The target is an MmcQ/YjbR family DNA-binding protein from Bacteroidales.

Target sequence: MDLMDCRDYILSLPEVEESQSFDDEVVVYKIGGKWFAVVIFSRGGYLAVKCNPDRAIILRDRYSAITPAWHFNKRHWNDLLVAQLPDEVVKREIRHSYFCVVKKGVVPKSRRCELLVLASEAGIVDDAELFY

Starting antibody Fv, numbered sequentially along each chain (H: for heavy, L: for light): VH: EVQLVESGGGLVKPGGSLRLSCAASGFDSLLSEMHWVRQAPGKGLEWVSSIKVLLNIPYYADSVKGRFTISRDNSGNSLFLQMNSLRVEDTAVYYCARSVAMRVGGEKSLVIDNWGQGTLVTVSS VL: QSVLTQTPSASGTPGQRVTISCSGSRSYFARLDIYWFQQFPGAAPQLLIYRNDERLSGVPARFSGSKSDTSASLAISGLRSEDEAHYYCAAFDKSRNAEVFGGGTKVTVL

Backbone model:
């Protein structure tokens, strides 16, 4: 996938908002007002996504194209070099980030439940049990 | 609602230091460019420093390079100006401000649209 | 590069039209987008006009802007006592990533 393919997939998720920085260098994808995916064009083909910290460590060990985020909390964010990863890995980590934010970041609880229902109706699942 | 609140001003002797703070709310601070602009008593506005907040890229007026440092916390909601080696001519009200891109006909113009109330810095022996 | 030069003062009676100018060299000024701030005593500046002639939402229509290659103007028609303030032109200088301000114009309502 390239970054345009990632954008199309991200925007296919329920209720995603896209915003740009003042200078168009940064594109942010939000759910319920919270950031879950970020493109910084000067990074050159990276997509930053949230990740469960234990999962993030496993992924960085397994894929050289997955590294701690350069501009975000390195415990909770990965940088994906998307062109050097299988498409299914990129899509899975985008979904995982979306669900990390929806399950823990989106308030009130009724809005959280609404979004989880919309995702289920769209057939979108969190592969949280990644390797086991 | 956009709010910018400065603090940390005061009286200091020449050669001294102060740290100014700006609390930002009501917008995505990390996606913004933020500024310090000062105004000496009875004088005009003078740009001091700017920062591209997310990427943490600072810019300085020649008059303050090497003496002042602009920074922010990890959230981007707190902006700072560390002022060292202060001089009498640094006496001013210091404003925190943000800029936005305003688009007309596809053309982008970067403009300061919101200012804080200011904090007074007085450098005197 | 050249600073933005403003006339230091202007005055009028209620109901009159007052014009404030801001100027610079053609090589510098022509490529700038000019914006205008209003500042009341003891208060922070407030944006009025951006991109030479676009009013910010909520700014009265009696404020208007214009620009040529060497100058910009802010006009206040139907002058009111509450318009007594300092007015600054400003621009963003892309080459230095710097804000540039004019020296300011004090408007007095007689």
């Amino acid at each position: 996938m390239d970054l345009m393919d990632c954008r199309d997939y991200i925007l296919s998720l329920p209720e995603v908002e896209e915003s740009q920085s003042f200078d168009d260098e940064v594109v942010v994808y939000k759910i319920g007002g919270k950031w879950f995916a970020v493109v910084i064009f000067s990074r050159g083909g990276y997509l930053a996504v949230k990740c469960n910290p234990d999962r993030a460590i496993i992924l960085r060990d397994r894929y050289s194209a997955i590294t701690p985020a350069w501009h975000f909390n390195k415990r909770h964010w990965n940088d994906l070099l998307v062109a050097q990863l299988p498409d299914e890995v990129v899509k899975r980590e985008i979904r995982h980030s979306y669900f990390c934010v929806v399950k823990k970041g989106v308030v009130p609880k009724s809005r959280r439940c609404e979004l989880l229902v919309l995702a289920s109706e769209a057939g979108i699942v969190d592969d949280a049990e990644l390797f086991y | 609602e956009v709010q910018l609140v400065e603090s940390g001003g005061g009286l200091v002797k020449p050669g001294g230091s102060l740290r100014l703070s700006c609390a930002a709310s009501g917008f995505d601070s990390l996606l913004s460019e933020m500024h310090w602009v000062r105004q000496a008593p009875g004088k005009g506005l003078e740009w001091v420093s700017s920062i591209k907040v997310l990427l943490n890229i600072p810019y300085y007026a020649d008059s303050v390079k090497g003496r002042f440092t602009i920074s922010r916390d990890n959230s981007g909601n707190s902006l700072f100006l560390q002022m060292n080696s202060l001089r009498v001519e640094d006496t001013a009200v210091y404003y925190c401000a943000r800029s936005v891109a305003m688009r007309v006909g596809g053309e982008k113009s970067l403009v300061i649209d919101n200012w804080g109330q200011g904090t007074l810095v007085t450098v005197s022996s | 590069q050249s600073v933005l030069t403003q006339t230091p003062s202007a005055s009028g009676t209620p109901g009159q039209r007052v014009t404030i100018s801001c100027s610079g060299s053609r090589s510098y000024f022509a490529r700038l987008d000019i914006y205008w701030f209003q500042q009341f005593p003891g208060a922070a500046p407030q944006l009025l006009i951006y991109r030479n002639d676009e009013r910010l939402s909520g700014v009265p229509a009696r404020f208007s802007g214009s620009k040529s290659d060497t100058s910009a103007s802010l006009a206040i028609s139907g002058l009111r006592s509450e318009d007594e303030a300092h007015y600054y032109c400003a621009a963003f200088d892309k080459s230095r990533n710097a804000e540039v301000f004019g020296g300011g114009t004090k408007v007095t309502v007689l």

The structures and binding effects described here may be plausible, but all are computed and none is measured.

The first mutant, H:L54F/H:L55V, is predicted to be tolerated, doing about as well as the starting design. In CDR-H2, H:L54 rests against target V26 and F72, and H:L55 against target I40 and H71. The larger H:F54 keeps its predecessor's partners and extends to target W35, I40 and H71, while the shorter H:V55 reaches only H71. The ring may cover what the valine gives up, so that hydrophobic contact is redistributed with no net benefit. The starting design remains the current lead.

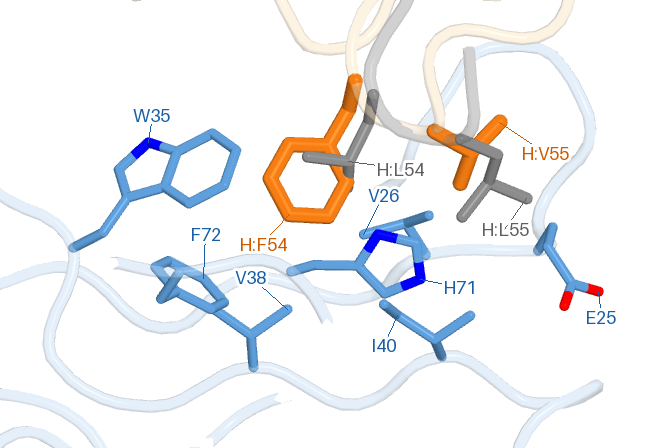
H:L54F/H:L55V is shown beside target V26, W35, I40, H71 and F72, with old side chains in gray, new ones in orange and target residues in blue. These views use one predicted model apiece and draw its polar contacts as dashes; the text follows the consensus of the predictions, so the two can differ.

H:E33A, in CDR-H1, is predicted to be neutral. The glutamate lies against target F22 without forming a salt bridge to the target, and alanine still touches the same residue. This suggests that the carboxylate adds little next to the aromatic ring. The edit is not carried forward.

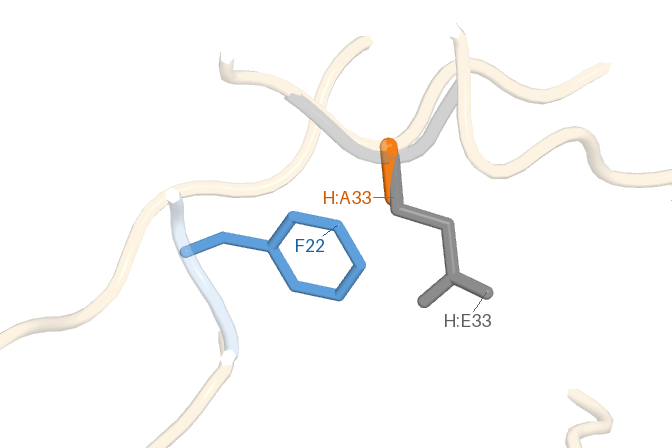
H:E33A is shown with target F22.

For H:K52Y, the predicted effect is damaging. H:K52 in CDR-H2 lies along target F22 and forms a salt bridge with target D23, a pairing that suits lysine's hydrocarbon stem and charged tip. Tyrosine contacts both residues and hydrogen-bonds to target S21 and D23, but it has no charge.

The neighbours also shift. H:L54 picks up target V28, and H:L55 gains target V26 and a backbone hydrogen bond to H71, while H:L31 loses target W35 and H:L55 loses target I40. The new contacts apparently fail to make up for the lost salt bridge and altered packing, and the current lead keeps its lysine.

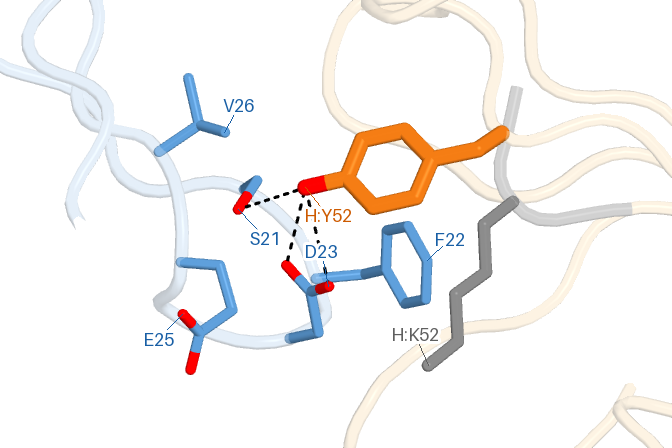
H:K52Y is shown among target S21, F22, D23 and V26.

H:L30Y is predicted to be severely damaging. In the current lead, this CDR-H1 leucine leans on target W35. The mutant cannot be placed on the target with confidence, so there are no reliable new contacts to compare. One possibility is that the longer, more rigid tyrosine does not fit where leucine meets the indole ring.

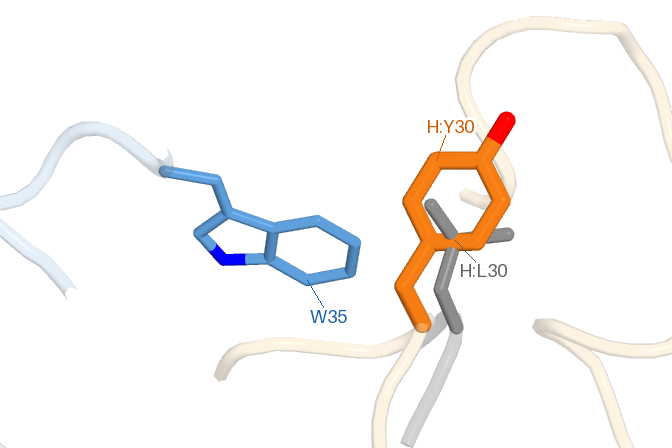
H:L30Y is shown next to target W35.

With H:K52V, the prediction is of a strongly damaging change. Valine is too short and nonpolar to replace lysine's salt bridge with target D23, and it offers less length to lay along target F22. No dependable binding mode emerges, so this explanation is an inference. It does agree with the tyrosine mutant, since both replacements remove the positive charge and both fall behind the current lead.

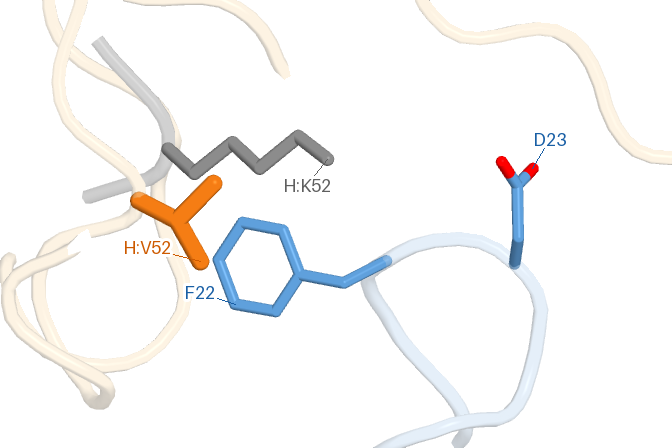
H:K52V is shown with target F22 and D23.

H:L110I, in CDR-H3, is predicted to be advantageous. Both leucine and isoleucine sit against target F22, so the contacts alone do not explain the gain. Moving the branch closer to the backbone may fit the ring better or steady the loop. This mutant becomes the current lead, and later mutants are built on it.

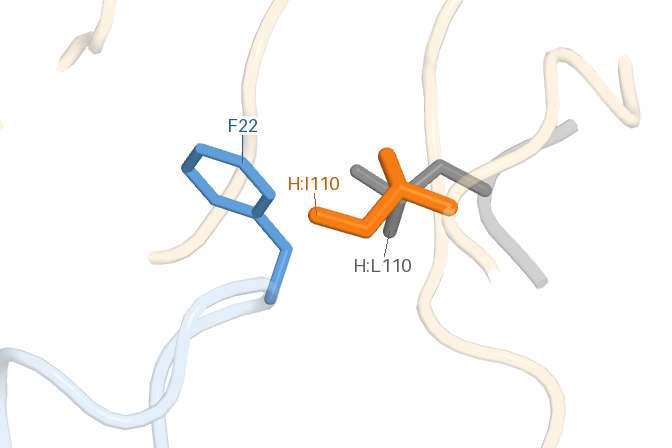
H:L110I is shown beside target F22.

The mutant H:L55K comes out as highly damaging in the prediction. The leucine it replaces contacts target I40 and H71, and with lysine the modelled complex is too uncertain to interpret. A charge is probably costly on this largely nonpolar patch. Valine, which was tolerated here alongside H:L54F, at least preserves the hydrophobic character of the position.

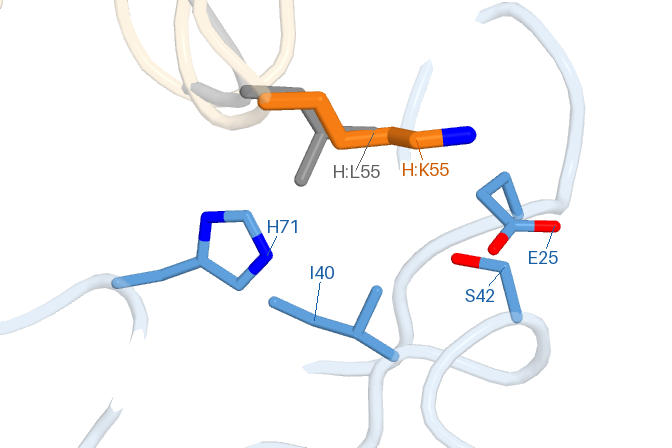
H:L55K is shown near target E25, I40, S42 and H71.

Changing adjacent CDR-H1 residues, H:L30K/H:L31I is predicted to be very damaging. In the current lead, H:L30 touches target W35, while H:L31 nestles among target S21, V26, V28 and W35 and makes a main-chain hydrogen bond with the backbone of target F22. The mutant yields no trustworthy arrangement on the target. Lysine puts a charge at a hydrophobic contact, and the beta-branched isoleucine may fit the neighbouring site poorly, but the loss cannot be assigned to either edit. Both leucines stay.

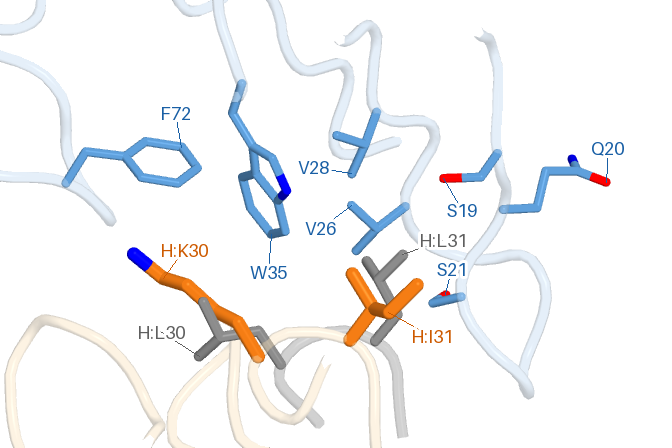
H:L30K/H:L31I is shown with target S21, V26, V28, W35 and F72.

An advantageous effect is predicted for H:D28E. The aspartate in CDR-H1 forms a salt bridge with target K30. Glutamate preserves it and adds a hydrogen bond to target W35. The extra methylene probably gives the carboxylate enough reach to serve both the lysine and the indole NH. H:D28E joins H:L110I in the current lead.

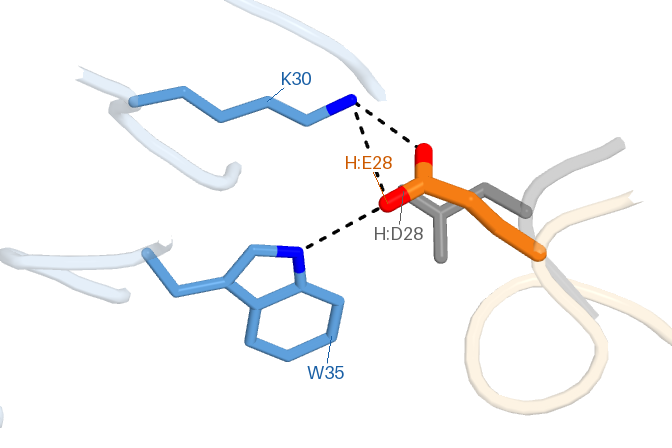
H:D28E is shown with target K30 and W35.

H:K108N is predicted to be damaging. H:K108 in CDR-H3 makes a salt bridge with target D24, which asparagine replaces with a hydrogen bond. The partner is the same, but a neutral amide probably compensates an acidic side chain less well than a positive charge does. The lysine thus seems useful even though H:R103 also pairs with target D24, and it is retained.

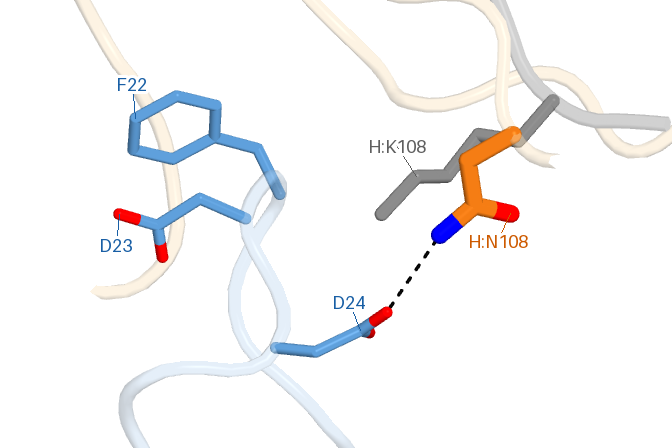
H:K108N is shown beside target F22, D23 and D24.

The prediction for H:E28G is severely damaging. Glycine removes the side chain that links to target K30 and W35, and the position of the antibody on the target becomes uncertain. Losing these polar contacts is a likely cause, although a more flexible CDR-H1 could also contribute. Of the residues tried here, glutamate is favored over aspartate, and glycine trails far behind.

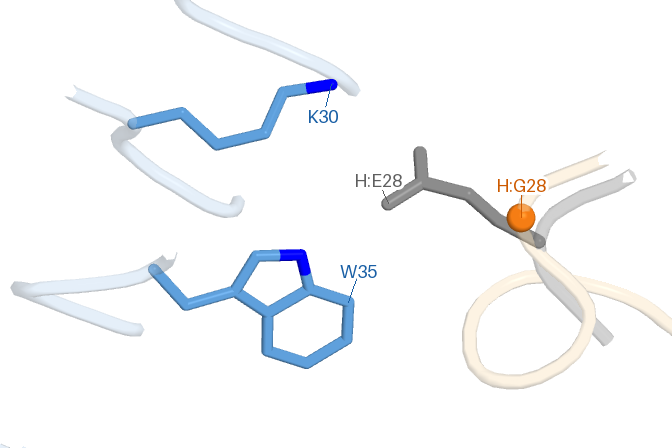
H:E28G is shown next to target K30 and W35.

Together, the edits H:E33L/H:A101G are predicted to be advantageous. H:L33 keeps the contact with target F22 and presents a nonpolar surface in place of a carboxylate. In CDR-H3, H:A101 only grazes target F22, as does the glycine that replaces it. Further along that loop, H:K108 gains a hydrogen bond to the backbone of target S21 and settles against target D24.

Leucine may suit the aromatic ring better, and glycine may let CDR-H3 adjust. Neither edit is tested alone, so the credit belongs to the pair, although the neutral H:E33A result suggests that simply removing the charge is not enough. Both edits enter the current lead.

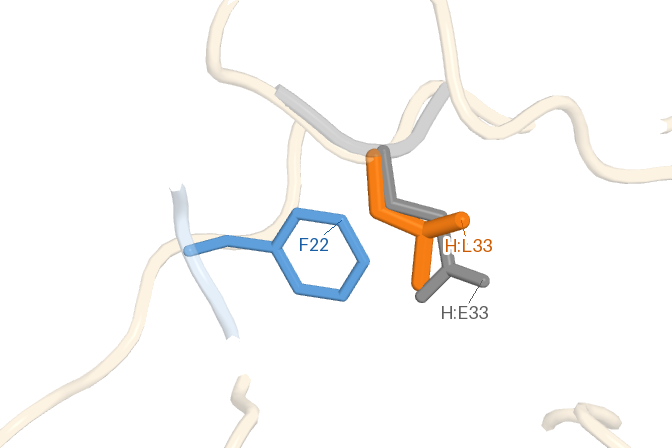
H:E33L is shown against target F22.

H:L31F/H:K108R is predicted to be strongly damaging. H:F31 retains the backbone hydrogen bond with target F22 and the contacts with S21 and V28, but it trades target V26 and W35 for S19, Q20 and K30. H:R108 keeps the salt bridge with target D24 and the hydrogen bond to the backbone of F22, while losing the one to S21.

Elsewhere, H:E28 loses its hydrogen bond to target W35 and H:L54 leaves target F72, though H:L55 gains target V26. The pattern suggests that the phenyl ring is too bulky for the leucine's site and disturbs its surroundings, but the arginine may share the blame. Neither edit is kept.

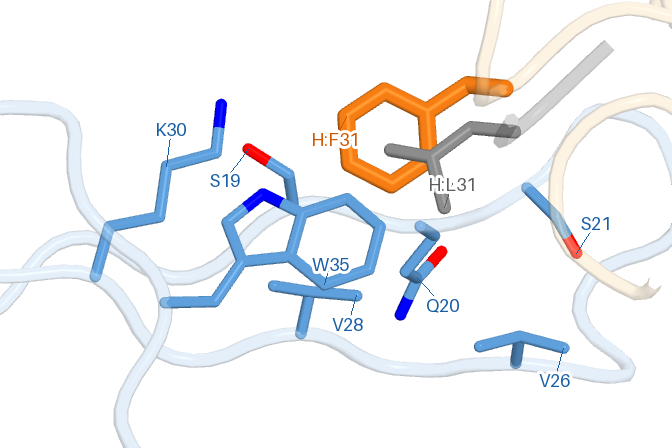
H:L31F is shown among target S19, Q20, S21, V26, V28, K30 and W35.

At H:V100L, the change is predicted to be tolerated. This CDR-H3 residue makes only a glancing contact with target F22, whether it is valine or leucine. The added carbon appears to find nothing useful at the edge of the interface, and the current lead keeps valine.

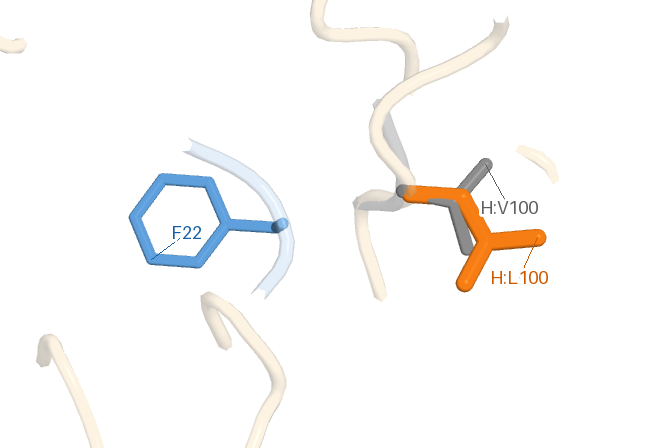
H:V100L is shown near target F22.

A highly damaging effect is predicted for H:L31R. Arginine preserves the backbone hydrogen bond with target F22 and still contacts S21, V28 and W35. It loses target V26, reaches S19 and donates a hydrogen bond to the backbone of Q20. It also brings a positive charge close to target K30. That repulsion, together with the cost of placing a charged group in a mostly hydrophobic site, probably outweighs the new hydrogen bond.

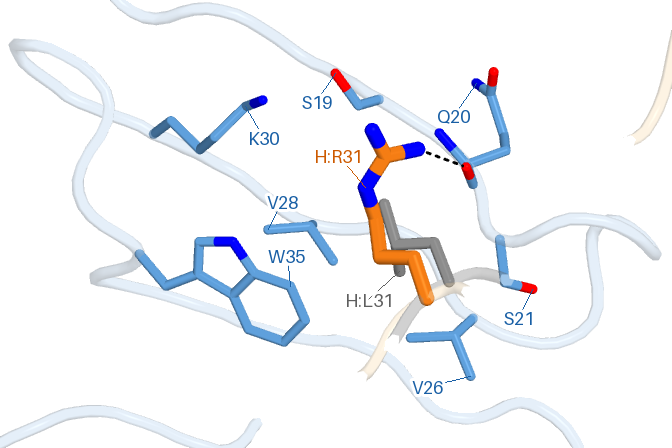
H:L31R is shown with target S19, Q20, S21, V28, K30 and W35.

The combination H:V100L/H:I110W is predicted to be damaging. H:L100 has no consistent contact with the target, where valine brushed F22. H:W110 maintains isoleucine's contact with target F22, adds a hydrogen bond to its backbone and spreads onto target D23. Because H:V100L alone is neutral, the tryptophan is the likelier cause, by itself or in combination. Its added contacts do not explain the loss, but a compact side chain may simply fit better here. The current lead is unchanged.

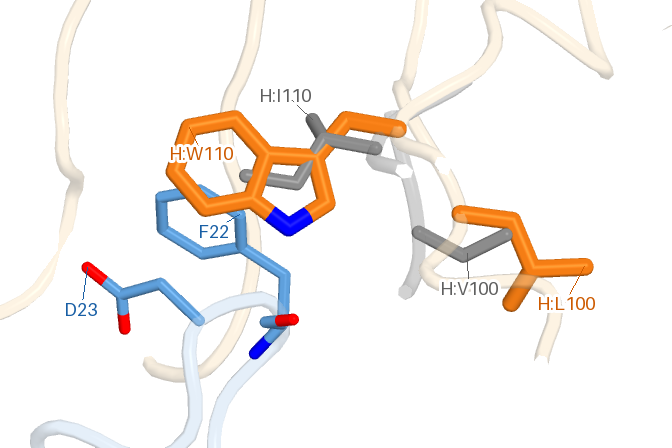
H:V100L/H:I110W is shown beside target F22 and D23.

H:L31M is predicted to be tolerated, on a level with the current lead. Methionine holds on to target S21, V28 and W35 and to the backbone hydrogen bond with F22, while exchanging V26 for Q20. Being flexible, uncharged and close to leucine in size, it seems able to fill much the same space. Since it loses target V26 at no evident cost, that loss alone is unlikely to explain the phenylalanine and arginine mutants. Leucine is retained.

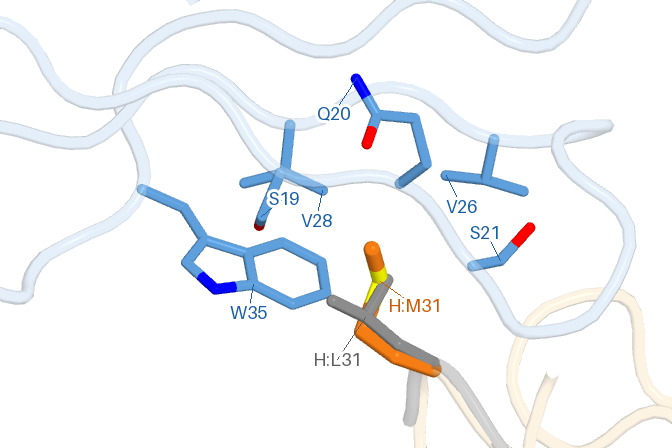
H:L31M is shown among target Q20, S21, V26, V28 and W35.

The best design overall is H:D28E/H:E33L/H:A101G/H:L110I, with the light chain unchanged. Relative to the starting design, this set of edits is predicted to be highly advantageous, and the interface is modelled with confidence.

Final sequence: VH: EVQLVESGGGLVKPGGSLRLSCAASGFESLLSLMHWVRQAPGKGLEWVSSIKVLLNIPYYADSVKGRFTISRDNSGNSLFLQMNSLRVEDTAVYYCARSVGMRVGGEKSIVIDNWGQGTLVTVSS VL: QSVLTQTPSASGTPGQRVTISCSGSRSYFARLDIYWFQQFPGAAPQLLIYRNDERLSGVPARFSGSKSDTSASLAISGLRSEDEAHYYCAAFDKSRNAEVFGGGTKVTVL

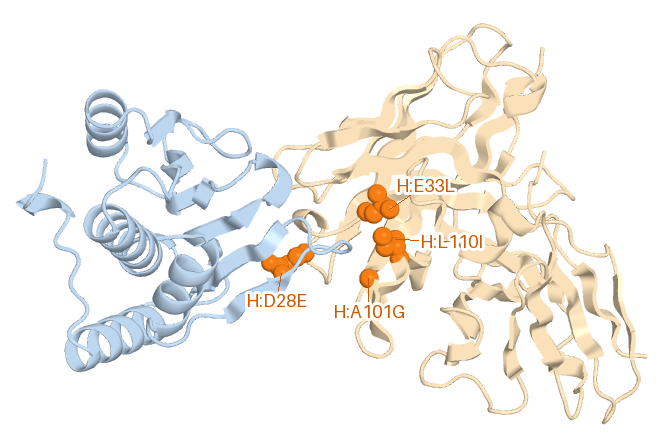
The whole final complex is shown with the target in pale blue, the binder in pale orange and the side chains that differ from the start as orange spheres.

The predictions favor a binder whose heavy-chain loops surround target F22, match the acidic residues that follow it and cover the adjacent hydrophobic surface. Around target F22, medium-sized aliphatic side chains do best: isoleucine at H:110, and leucine at H:33 when paired with glycine at H:101. The acidic loop calls for positive charges, with H:K52 facing target D23 and both H:R103 and H:K108 facing target D24. At H:28 an acid is preferred, especially glutamate, which reaches both target K30 and W35.

On the hydrophobic surface, the predictions favor leucine at H:30 against target W35, and leucine or methionine at H:31, where the side chain meets target V28 and W35 and the backbone pairs with F22. H:54 and H:55 suit nonpolar residues that between them cover target V26, I40, H71 and F72, either as two leucines or as phenylalanine with valine.

The changes to avoid are removing the charge at H:28, H:52 or H:108, and introducing a positive charge at H:31 or H:55. Tyrosine at H:30 is also disfavored, as are the paired edits that put a large aromatic at H:31 or H:110. Extra contacts alone are a poor guide on this target, since several mutants that gain them at the expense of charge matching or fit are predicted to bind less well.